Researcher: A glutamine on a helix of bacterial L-rhamnose mutarotase, our target, meets all three CDR loops of this nanobody.

The target sequence is: MQRFMLMLDLKNESKLIQTYENYHQNIPAEIAESIRASGIESMEIYRFENRLVMEIVAHDHFDFEEKSKLDASNEKVQAWEQLMSQFQQVIPGTPEGVKWVLTKQIFKL

The starting binder is: QLQLVESGGGLVQAGGSMRLSCAASGSIDGYFMGWHRQAPGKQRELVAAINKFFIIIDDSVKGRFTISRDNTKNTVYLQMNSLKVEDTAVYYCARSELILGRLKKYWGQGTQVTVSS

Modeller: That is the target's Gln82, with numbering sequential along each chain rather than by an antibody scheme. All structures and outcomes here are computed, not measured, and real binding may differ.

Researcher: Could p.Phe53Met give the binder a tighter hold?

Modeller: No, the predicted hold is looser. This CDR2 ring rests against the target's Glu75, Lys76 and Ala79. Methionine loses Glu75, suggesting that a flexible chain covers this helix less well.

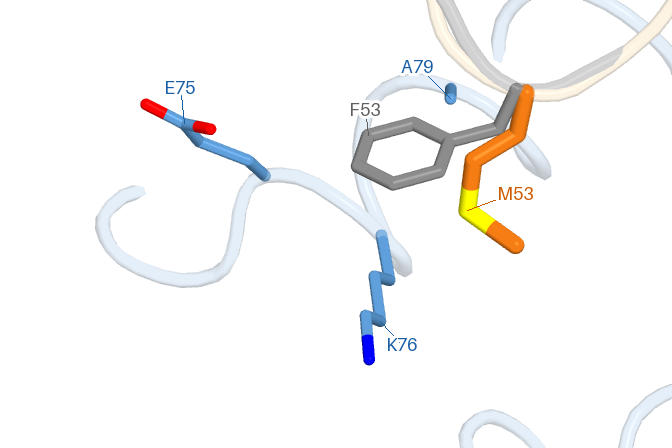
The p.Phe53Met site, with the old side chain gray, the new one orange, and target Glu75, Lys76 and Ala79 blue. Only one of the repeated predictions is pictured each time, with dashes for its possible hydrogen bonds; a bond that most other predictions lack is treated as absent in the text.

Researcher: Is p.Gly30Ala+p.Phe32Trp a gain or a loss?

Modeller: A large predicted loss. Both original CDR1 residues hydrogen-bond through their backbones to target Gln82, and Phe32 lies against Gln82 and Leu83. The mutant cannot be placed reliably, so contacts offer no explanation.

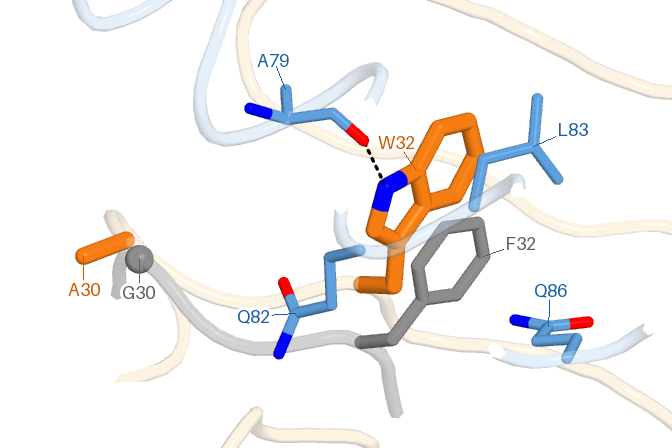
The mutations p.Gly30Ala+p.Phe32Trp with target Ala79, Gln82, Leu83 and Gln86.

Researcher: Does p.Tyr31Phe strengthen or weaken the complex?

Modeller: Neither, as modelled. Either ring only grazes target Gln82, so the hydroxyl probably contributes little.

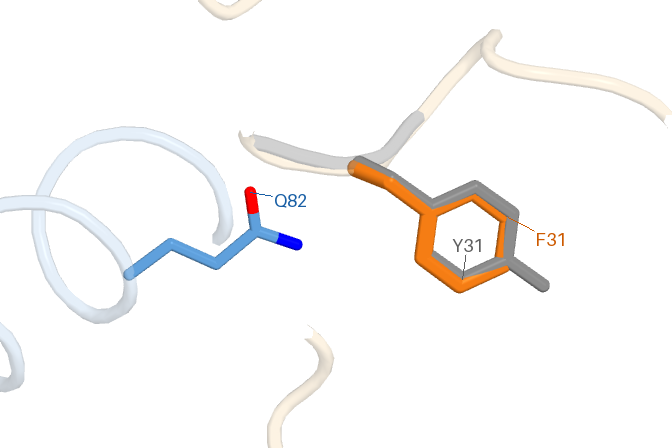
The p.Tyr31Phe site beside target Gln82.

Researcher: Would p.Leu100Met help or hurt?

Modeller: Neither, really, in the prediction. This CDR3 leucine touches target Glu96 and shares a backbone hydrogen bond with Gly97, while methionine simply leans on Gly97. The starting binder remains the current lead.

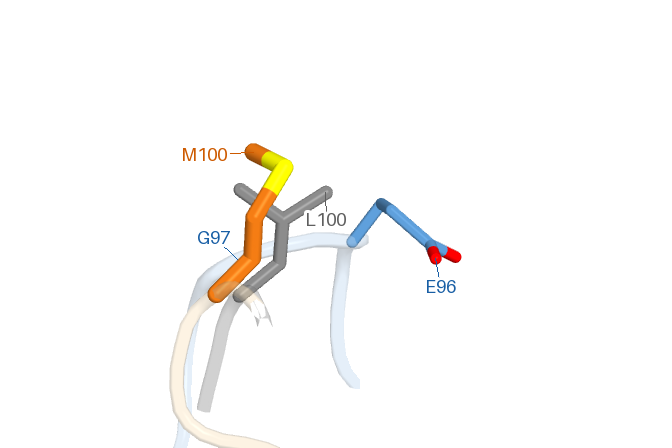
The p.Leu100Met site with target Glu96 and Gly97.

Researcher: Could p.Gly30Lys tighten the hold?

Modeller: Yes, a tighter hold is predicted, and this becomes the current lead. Both residues make the same backbone hydrogen bond to target Gln82, so the contacts leave the gain unexplained.

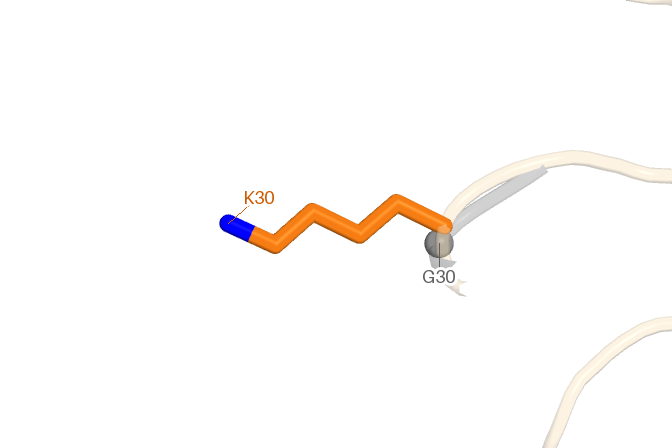
The p.Gly30Lys site, with no target residue near enough to draw.

Researcher: Is p.Arg102Ile a gain or a loss for binding?

Modeller: A computed loss. In CDR3, arginine lies against target Val90 and hydrogen-bonds to the backbone of Thr94 and Val98. Isoleucine keeps no stable contact, plausibly because its short side chain cannot donate hydrogen bonds.

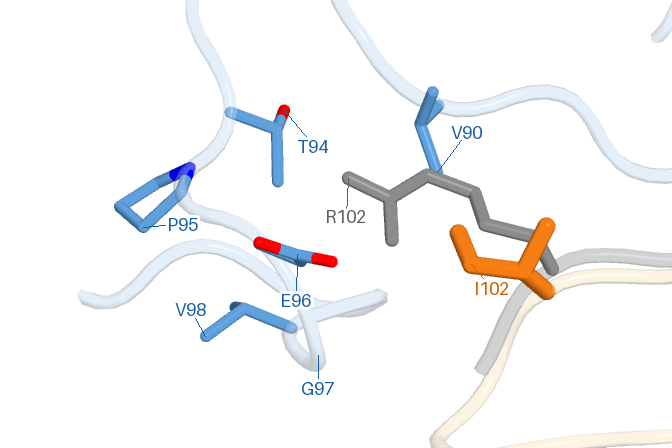
The p.Arg102Ile site with target Val90 and Thr94 through Val98.

Researcher: Does p.Leu100Arg+p.Gly101Asn strengthen or weaken the complex?

Modeller: It strengthens the modelled complex, and both join Lys30 in the current lead. Arg100 forms a salt bridge with target Glu96, which leucine merely touched, and rests on Gly97 without the former backbone bond. Where glycine only brushed target Lys99, Asn101 contacts Lys99 and Gly97 and hydrogen-bonds to the latter's backbone. Binder Arg102 loses its bond to Thr94. Polar side chains seem to suit this loop, though neither mutation can take sole credit.

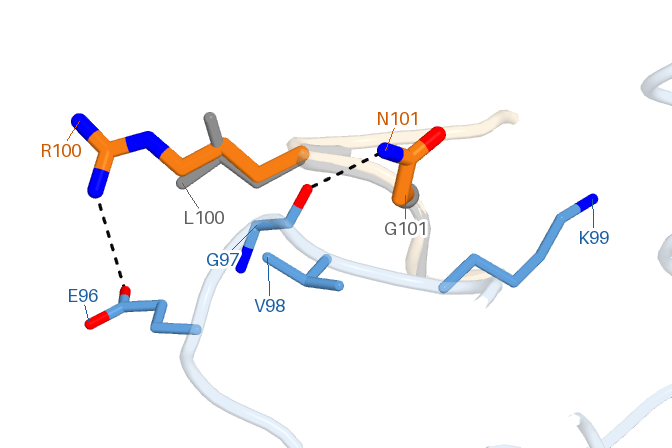
The mutations p.Leu100Arg+p.Gly101Asn with target Glu96 through Lys99.

Researcher: Would p.Phe32Leu+p.Ile56Leu help or hurt?

Modeller: It is predicted to help, and both enter the current lead. Leu32 keeps target Gln82, trades Leu83 for Gln86, and restores a backbone bond to Gln82 that the previous lead lacks. Leu56 keeps target Leu83 and Phe87 while exchanging Gln86 for Tyr23. The binder's framework Leu46 also reaches Gln86. The pair may fit the helices better, but their contributions cannot be separated.

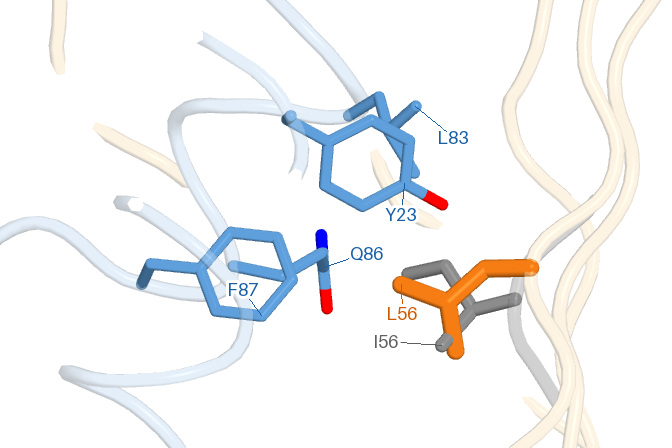
The p.Ile56Leu site with target Tyr23, Leu83, Gln86 and Phe87.

Researcher: Could p.Asn51Asp+p.Phe54Arg give a tighter hold?

Modeller: No, a far looser one is expected. Asn51 hydrogen-bonds to target Gln82 and the Ala79 backbone, whereas aspartate hardly reaches Ala79. Phe54 nestles among target Pro28, Lys76, Ala79, Trp80 and Leu83, and arginine retains only Leu83. Removing an amide donor and putting charge into a largely nonpolar patch could both be costly.

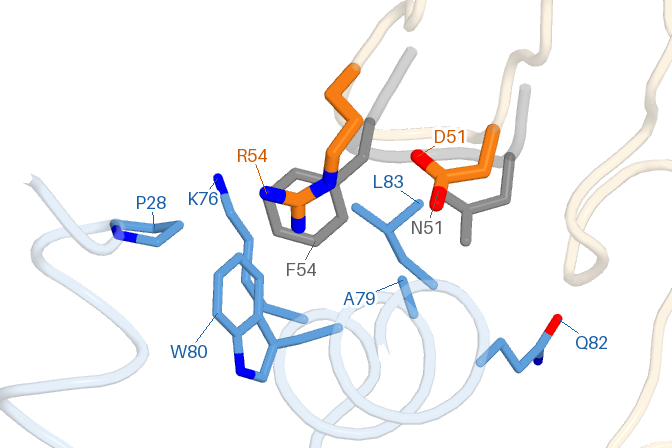
The mutations p.Asn51Asp+p.Phe54Arg with target Pro28, Lys76, Ala79, Trp80, Gln82 and Leu83.

Researcher: Is p.Leu56Ile+p.Arg100Leu a gain or a loss?

Modeller: A predicted loss. Both positions return to their starting residues: Ile56 touches target Gln86 instead of Tyr23, and Leu100 meets Glu96 without a salt bridge. Binder Leu46 also leaves Gln86. Either reversal could be responsible.

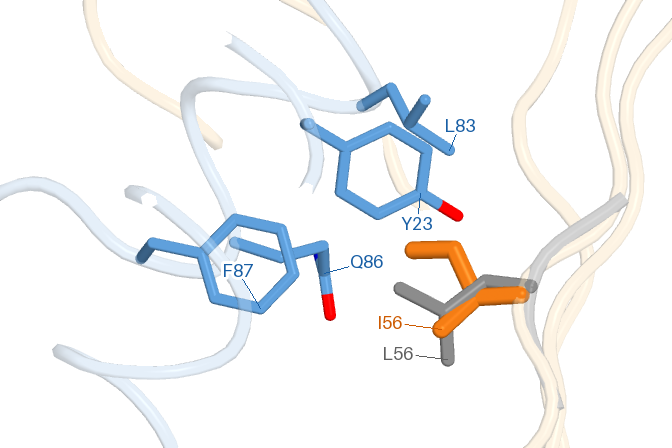
The p.Leu56Ile site with target Tyr23, Leu83, Gln86 and Phe87.

Researcher: Does p.Tyr31Arg+p.Leu98Phe strengthen or weaken the complex?

Modeller: It weakens the predicted complex. Position 31 still skims target Gln82, and position 98 still rests on Glu81. Elsewhere, binder Leu32 gains Leu83 and binder Leu46 loses Gln86, shifts that give no clear explanation.

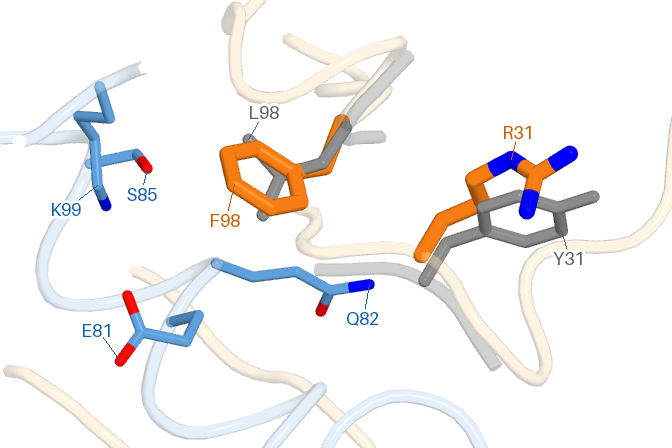
The mutations p.Tyr31Arg+p.Leu98Phe with target Glu81, Gln82, Ser85 and Lys99.

Researcher: Would p.Asn51Phe+p.Leu98Asp help or hurt?

Modeller: It hurts badly in the prediction. Phe51 touches target Ala79 and Gln82 but cannot make asparagine's hydrogen bonds to them, and binder Lys30 loses its Gln82 bond too. Asp98 leaves target Glu81 for a salt bridge with Lys99, which apparently fails to compensate.

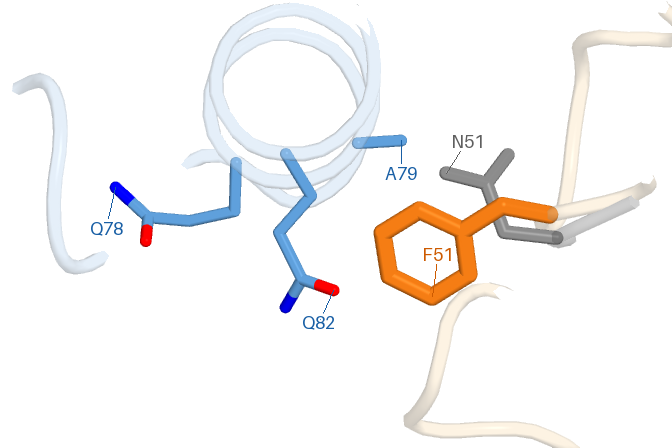
The p.Asn51Phe site with target Gln78, Ala79 and Gln82.

Researcher: Could p.Phe54Ile+p.Leu98Phe tighten the hold?

Modeller: No, the computed hold is much looser. Ile54 keeps target Trp80 and Leu83 but loses Pro28, Lys76 and Ala79, while Phe98 adds target Ser85 and Lys99 to Glu81. Isoleucine may be too small to replace the ring, although Phe98 also appears in another weaker mutant and may share the blame.

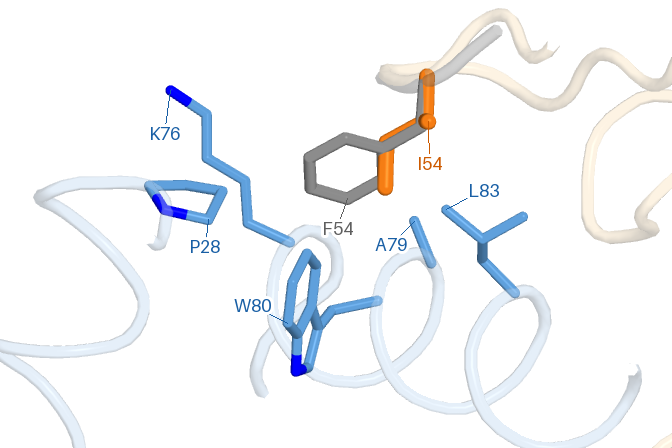
The p.Phe54Ile site with target Pro28, Lys76, Ala79, Trp80 and Leu83.

Researcher: Is p.Lys52Tyr+p.Arg102Ile a gain or a loss?

Modeller: A loss, as modelled. Tyr52 gives up lysine's salt bridge to target Glu75. Ile102 loses arginine's bonds to the backbone of target Pro95 and Val98, echoing its effect alone. Binder Lys30 picks up a salt bridge with Glu75, but binder Arg100 loses its own with Glu96.

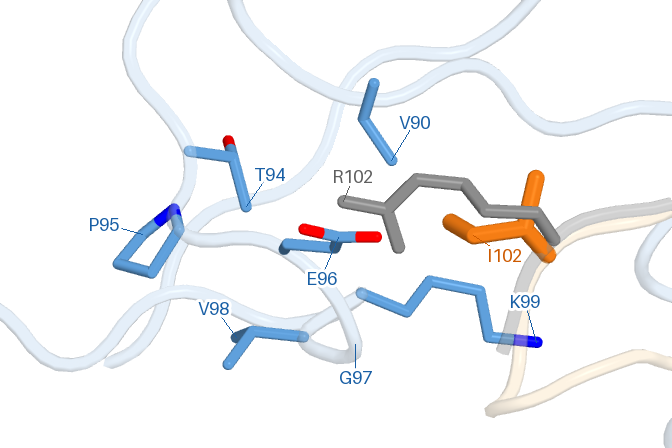
The p.Arg102Ile site with target Val90 and Thr94 through Lys99.

Researcher: Does p.Leu32Asp strengthen or weaken the complex?

Modeller: It is expected to weaken it. Aspartate still touches and hydrogen-bonds to target Gln82 but loses Gln86, and binder Lys30 and Asn51 both lose their bonds to Gln82. Despite new hydrogen bonds elsewhere, a charge here seems to unsettle the network around that glutamine.

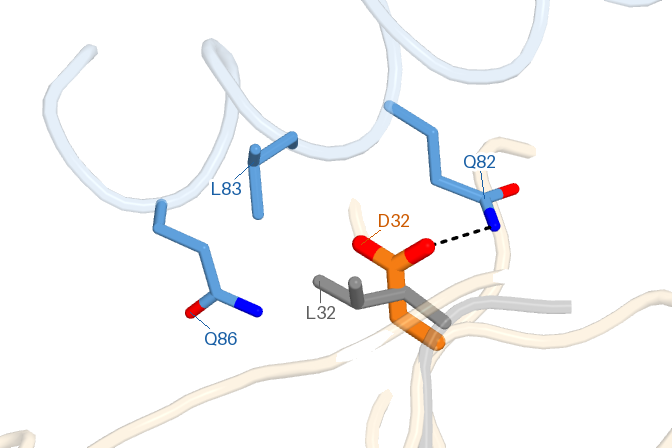
The p.Leu32Asp site with target Gln82, Leu83 and Gln86.

Researcher: Would p.Tyr31Glu+p.Phe53Leu help or hurt?

Modeller: It is predicted to hurt greatly. Glu31, like tyrosine, scarcely meets target Gln82. Leu53 keeps target Lys76 and Ala79 but loses Glu75, as methionine does, and binder Leu32 loses its backbone bond to Gln82. The missing ring probably matters, though the added charge may too.

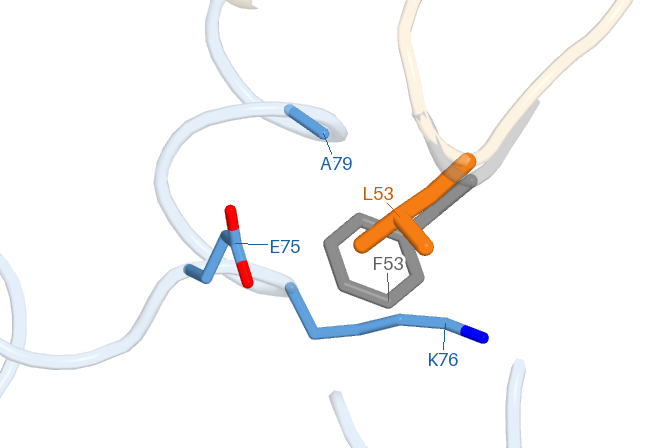
The p.Phe53Leu site with target Glu75, Lys76 and Ala79.

Researcher: Could p.Lys105Leu give a tighter hold?

Modeller: No, the predicted hold stays similar, and the current lead stands. Leucine drops lysine's hydrogen bond to target Gln86, but binder Ser96 forms one, perhaps making up for it.

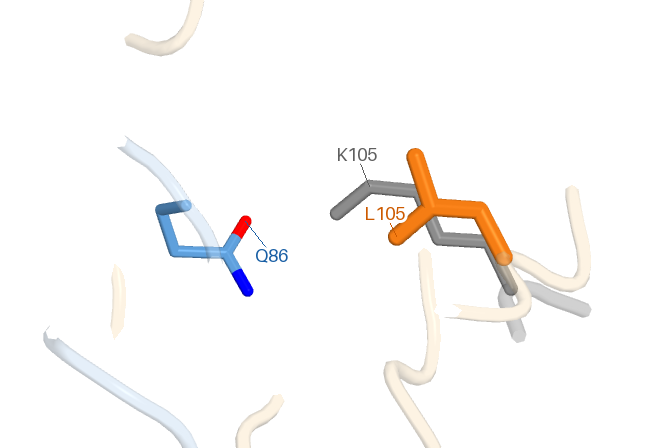
The p.Lys105Leu site beside target Gln86.

Researcher: Which design ranks best overall?

Modeller: The one carrying p.Gly30Lys+p.Phe32Leu+p.Ile56Leu+p.Leu100Arg+p.Gly101Asn. It is predicted to bind far better than the start, with a confidently modelled interface.

Its sequence is: QLQLVESGGGLVQAGGSMRLSCAASGSIDKYLMGWHRQAPGKQRELVAAINKFFILIDDSVKGRFTISRDNTKNTVYLQMNSLKVEDTAVYYCARSELIRNRLKKYWGQGTQVTVSS

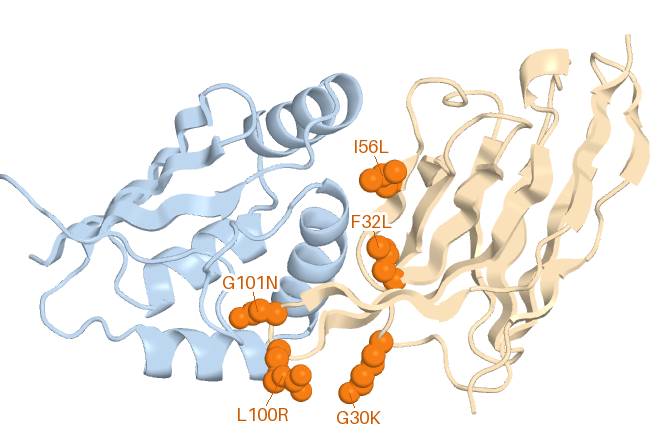
The whole complex, with the target pale blue, the binder pale orange, and side chains that differ from the start as orange spheres.

Researcher: What does this target want from a binder?

Modeller: Against the target's helices, the predictions favor nonpolar cover from CDR2: Phe53 over Glu75, Lys76 and Ala79, Phe54 in the patch around Trp80, and Leu56 against Tyr23, Leu83 and Phe87. Around target Gln82, they favor a neutral amide at binder position 51, with Lys30 and Leu32 supplying backbone hydrogen bonds. Salt bridges join binder Lys52 to target Glu75, and binder Glu45 and Asp58 to target Lys15.

Along the target's loop, they favor polar CDR3 side chains: Arg100 to pair with Glu96, and Asn101 and Arg102 to bond with the backbone. Binder position 31 tolerates phenylalanine, and 105 tolerates leucine.

The predictions argue against methionine at binder position 53, aspartate at 32 and isoleucine at 102. Replacing Asn51 or Phe54 also looks unwise, though that evidence, like the support for Leu56, Arg100 and Asn101, comes only from paired mutations.